The target is large ribosomal subunit protein uL29.

Target sequence: MAVGVSPGELRELTDEELAERLRESKEELFNLRFQMATGQLNNNRRLRTVRQEIARIYTVLRERELGLATGPDGKES

Starting minibinder: PSRPDLIKEQIKYAKEFYLKVKKEYIASVKEKLKGASGKEKKEIIKFAKRVLKMMKSTALEFVQAEIKIIKELKEDDANN

All structures and binding effects described here are computed, and none has been measured.

The first mutant, V51->F, is predicted to be severely damaging relative to the starting design. V51, on binder helix 2, rests against target F34, whereas the phenylalanine version has no reliable bound structure. An aromatic ring may simply be too large here.

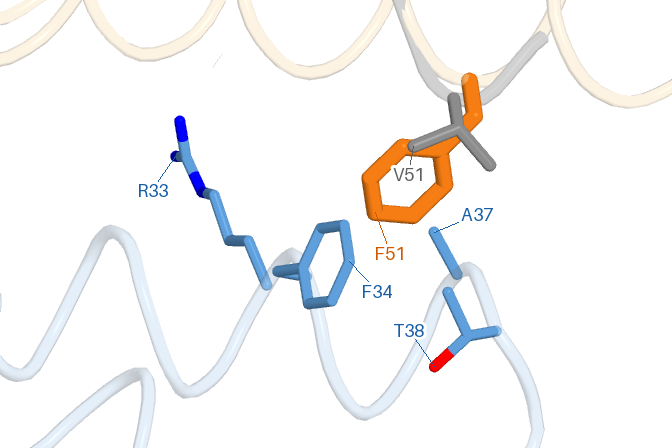
V51->F overlaid on the earlier pose, with the old side chain gray, the new one orange, and target R33, F34, A37 and T38 blue. The close-ups each come from a single predicted structure, whose polar contacts are dashed; only those that persist from model to model count as bonds in the text.

Pairing F17->P with E66->I is also predicted to be very damaging. Binder F17, on helix 1, lies against target E27 and F30, while E66, on helix 2, forms a salt bridge with target K26 and a hydrogen bond with Y58. The mutant cannot be placed with confidence. Proline removes the ring and probably distorts the helix, and isoleucine can make neither polar interaction, so both may contribute.

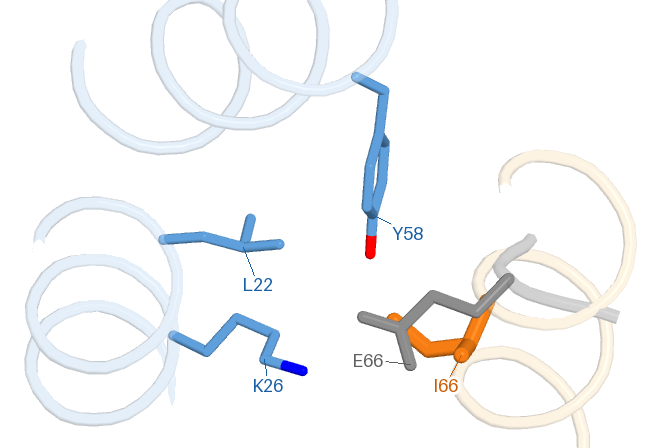
E66->I from the double mutant, overlaid on the earlier pose near target L22, K26 and Y58.

For R3->Y, the prediction is again severely damaging. Binder R3, at the start of helix 1, forms salt bridges with target D15 and E65 and touches R64. Tyrosine's contacts are uncertain, but a neutral ring cannot supply the charge that complements those carboxylates.

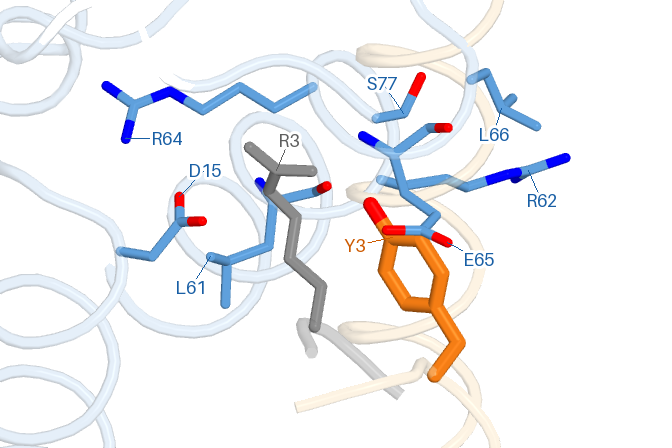
R3->Y overlaid on the earlier pose, near target D15, R64 and E65.

Combining R3->Y, E61->Q, E72->K and D76->W is predicted to be highly damaging. Besides losing R3, the binder gives up the charge that E61 offers target R33 and R51, reverses the charge pairing E72 with target R62, and gains a large ring where D76 meets target L66. No dependable complex emerges. Since R3->Y is so costly alone, this says little about the other substitutions.

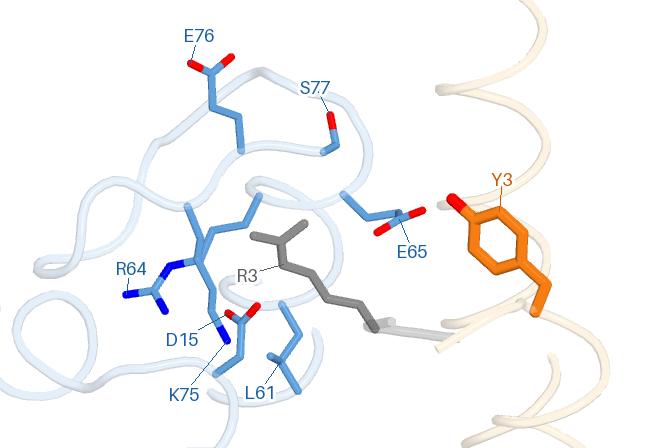
R3->Y from the combined mutant, superimposed on the earlier pose beside target D15, R64 and E65.

On its own, E66->I is predicted to be damaging. Isoleucine cannot reproduce glutamate's salt bridge to target K26 or its hydrogen bond to Y58, a plausible explanation although the new binding geometry is uncertain. The loss is smaller than when F17->P accompanies it, suggesting that the proline does harm of its own.

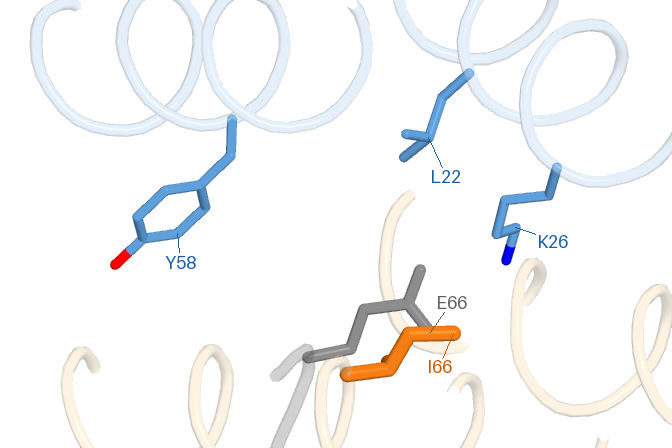
E66->I with target L22, K26 and Y58.

A mutant carrying R3->M, Q10->H, E61->D and L73->F is predicted to be severely damaging. In the starting design, Q10 on helix 1 hydrogen-bonds to target K26 and the A19 backbone, and L73 on helix 2 sits against target E65 and L66. Their replacements have different shapes, methionine lacks R3's charge, and aspartate shortens the reach toward target R33 and R51. With no trustworthy structure and several changes at once, the cause stays open.

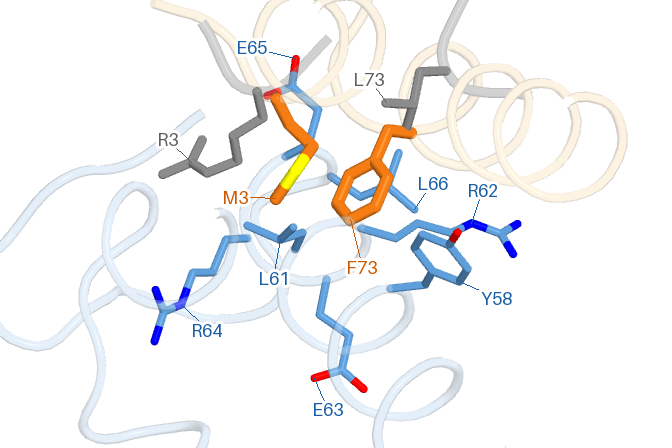
R3->M and L73->F overlaid on the earlier pose, near target L61, R62, R64, E65 and L66.

P4->V is predicted to be very damaging as well. Binder P4 touches target E65, and the valine mutant has no convincing placement. That contact hardly explains so large an effect. Proline often suits the first turn of a helix, so it may help position the neighbouring R3.

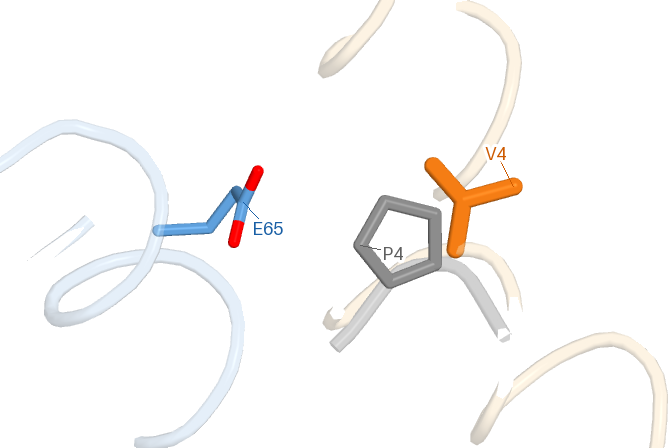
P4->V superimposed on the earlier pose beside target E65.

With R3->Q, the predicted effect is severely damaging. Glutamine can donate hydrogen bonds, but it cannot replace the salt bridges to target D15 and E65, and the bound arrangement is unresolved. Taken with the tyrosine result, this points to a need for positive charge. The starting design remains the running best.

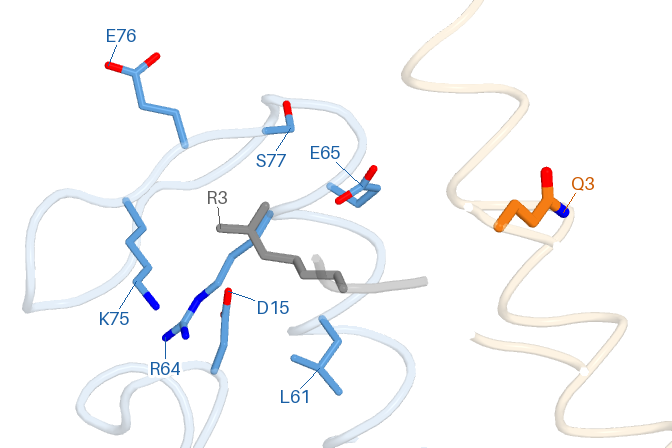
R3->Q overlaid on the earlier pose, near target D15, L61, R64 and E65.

Together, E72->L and N80->Q are predicted to be highly advantageous, and this mutant becomes the running best. Binder position 72, on helix 2, trades its salt bridge with target R62 for a glancing contact, while terminal residue 80 has no consistent partner before or after. Elsewhere, binder E66 now packs against target K26. These contacts do not explain such a gain. Leucine's strong helix preference might help, but neither substitution is isolated.

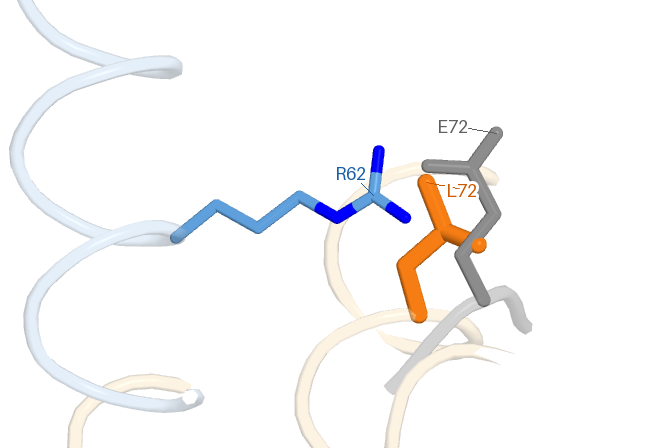
E72->L beside target R62.

V21->K is predicted to be advantageous and is carried forward. Valine at this helix 1 position touches target F30. Lysine keeps that contact and adds a hydrogen bond to target N31. Its hydrocarbon stem can apparently do valine's job while the amino group reaches a polar partner farther away.

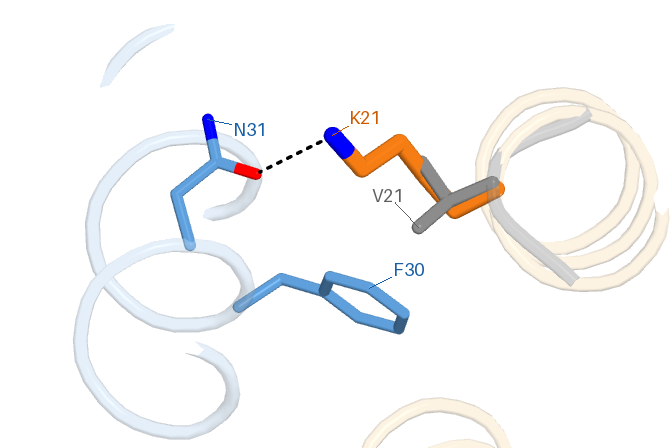
V21->K with target F30 and N31.

The set R3->Q, Q10->M, V51->H and D77->S is predicted to be very damaging against the new running best. Binder Q3 loses the salt bridges and only grazes target L61. M10 lies along target R23, K26 and E27 without glutamine's hydrogen bonds. H51 bonds to the target T38 backbone but leaves F34 and A37, and S77 removes a negative charge near target E65 without finding a partner. The whole binder shifts, moving its L6 from target D15, E16 and A19 onto R23. R3->Q is a likely contributor, given its earlier result.

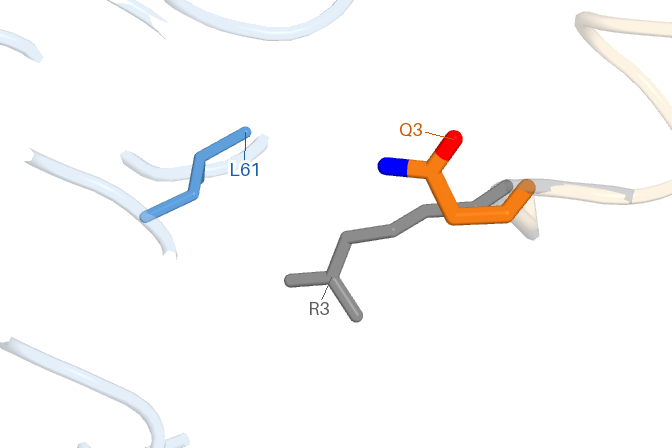
R3->Q near target L61, with the old binder overlaid on the new pose.

Q10->S with F62->H is likewise predicted to be severely damaging. Binder S10 still hydrogen-bonds to target K26, but loses glutamine's bonds to the A19 and R23 backbone and its packing against L22 and R23. On helix 2, H62 meets target K26 and L29 just as phenylalanine does. Serine's short reach is the visible problem, though a more polar ring beside L29 could also be costly.

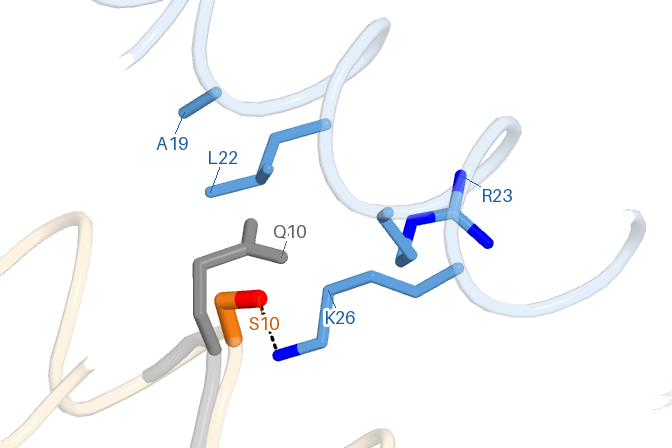
Q10->S with target A19, L22, R23 and K26.

V51->I, M54->K, E66->D and D77->A, all on helix 2, are jointly predicted to be advantageous, and all enter the running best. Binder I51 retains target F34, A37 and T38, while K54 keeps A37 but lets go of R33 and F34. Binder D66 preserves the salt bridge to target K26 and the hydrogen bond to Y58, without glutamate's packing. Binder A77 rests on target E65, where aspartate presumably suffers charge repulsion.

Elsewhere, binder F62 gains target F30, D76 gains target E65, and Q80 bonds to the E65 backbone. In exchange, binder Q10 loses its bonds to target K26, and F47 leaves target T38. Relieving repulsion may let the binder's C-terminal end settle closer, but no single substitution can take the credit.

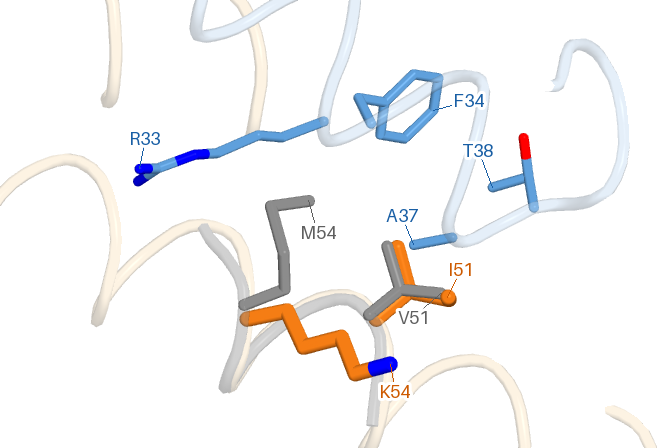
V51->I and M54->K with target R33, F34, A37 and T38.

L72->Q is predicted to be tolerated, with essentially no change, so the running best keeps leucine. Both side chains lie against target R62. Position 72 therefore seems not to require a hydrophobic residue, and any earlier benefit there may have more to do with removing glutamate than with adding leucine.

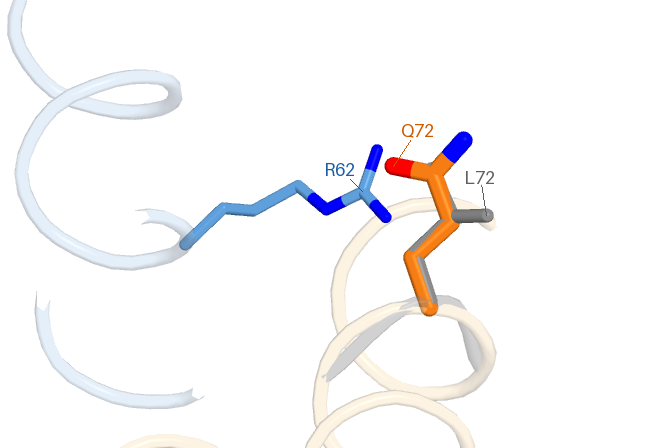
L72->Q beside target R62.

The prediction for F17->H plus M55->T is damaging. Binder H17 stays against target E27 and hydrogen-bonds to N31, but loses F30, and the bond from binder K21 to N31 disappears. T55, on helix 2, keeps methionine's contacts with target F30 and F34 and adds R33. Lost aromatic packing could be responsible, as could threonine's lower helix propensity.

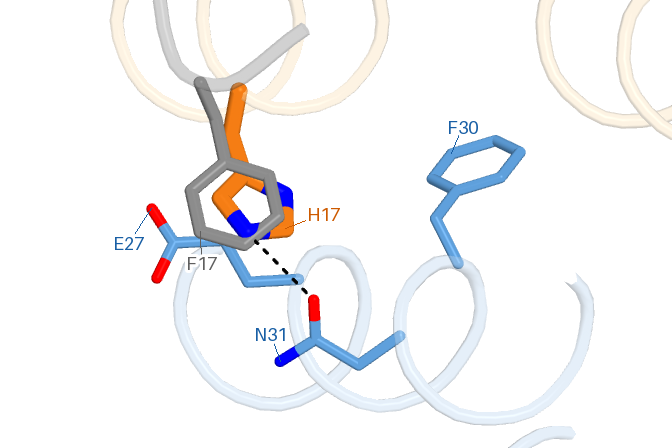
F17->H with target E27, F30 and N31.

F17->Y is predicted to be severely damaging. It adds only a hydroxyl to the ring that sits against target E27 and F30, yet no credible bound structure results. The hydroxyl may crowd the site or be buried without a partner, though there are no reliable new contacts to confirm either idea.

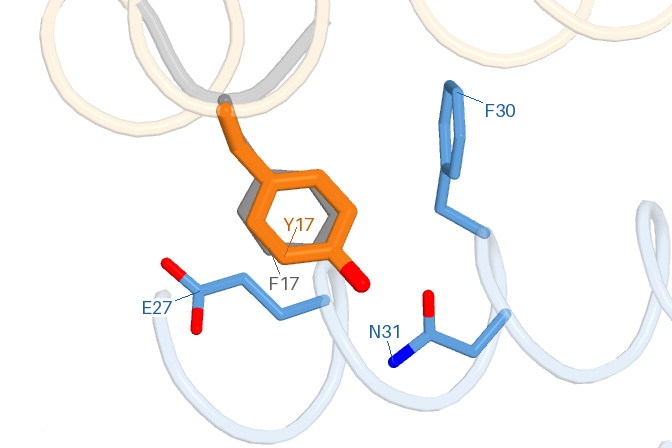
F17->Y overlaid on the earlier pose, near target E27, F30 and N31.

Making I7->M, Q10->N, T58->W and K74->I together is predicted to be damaging. On helix 1, M7 packs against target L22, which isoleucine only brushes. The shorter N10 holds on to target A19 but loses L22 and R23. On helix 2, W58 adds target F34 and A37 to threonine's F30 and R33, and position 74 still has no regular partner. Binder P1 gains target E16, but binder F62 loses target F30, and L73 and D76 both lose target R62. The larger side chains make new contacts that apparently fail to offset the losses.

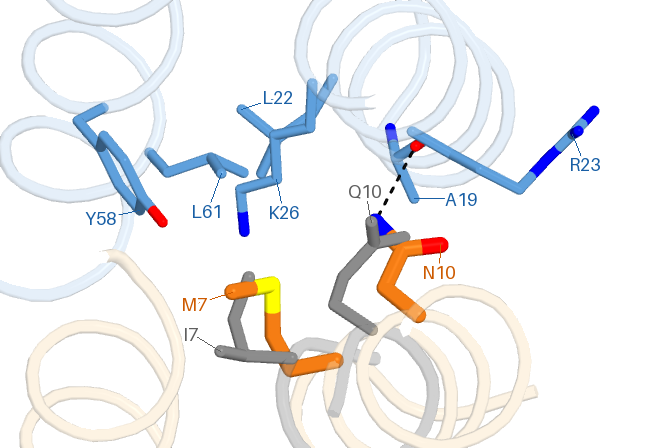
Q10->N and I7->M with target A19, L22, R23, K26, Y58 and L61.

The combination of R3->K, L6->I, F17->H and I51->L is predicted to be damaging. Binder K3 keeps the salt bridges to target D15 and E65 but lacks arginine's hydrogen bond to the target K75 backbone. I6, on helix 1, retains target D15 and A19 but loses E16. Binder H17 and L51 keep their predecessors' partners, yet K21 again loses its bond to target N31. That loss appears in both mutants containing F17->H, which casts suspicion on histidine without isolating it.

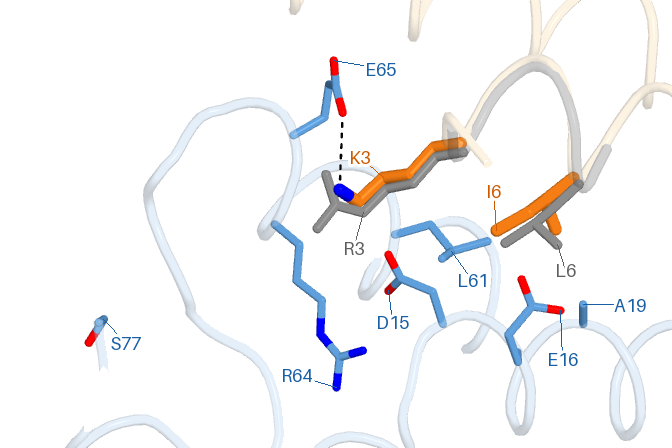
R3->K and L6->I with target D15, E16, A19, L61, R64 and E65.

The overall best design carries V21->K, V51->I, M54->K, E66->D, E72->L, D77->A and N80->Q. It is predicted to be far better than the start, and its interface is modelled with confidence.

Final sequence: PSRPDLIKEQIKYAKEFYLKKKKEYIASVKEKLKGASGKEKKEIIKFAKRILKKMKSTALEFVQADIKIIKLLKEDAANQ

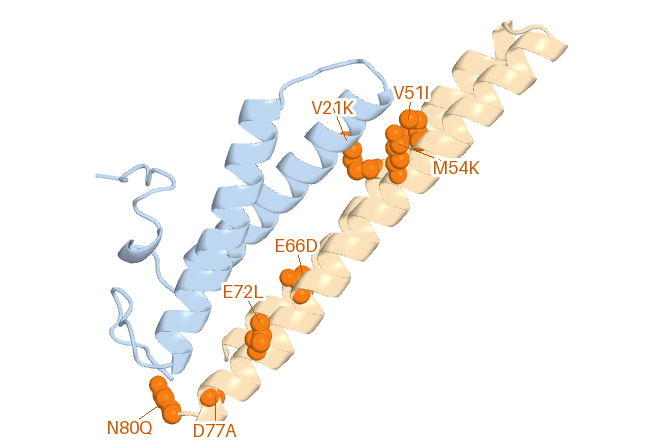
The final complex, with the target pale blue, the binder pale orange, and side chains that differ from the start as orange spheres.

Against this target, the predictions favor a hydrophobic patch over target F30 and F34, built from binder F17, Y18, Y25, I51 and M55. Position 17 does best as phenylalanine, and position 51 as a compact, beta-branched valine or isoleucine. At the edge of the patch, lysine at 21 combines packing with a hydrogen bond to target N31, while binder F62 covers target K26, L29 and F30.

Beyond that patch, they favor polar side chains of suitable charge and length: arginine at 3 for target D15 and E65, glutamine at 10 for the target backbone at A19 and R23, and either acidic residue at 66 for target K26 and Y58. Proline at 4 is preferred to valine. The better designs also have neutral residues at 72 and 77, although that evidence comes from combined substitutions. The changes to avoid, by these predictions, are neutralizing position 3, putting a hydrophobic residue at 66, placing a ring at 51, and giving 17 a hydroxyl. Shortening Q10 and putting proline or histidine at 17 also look unfavorable, with less certainty.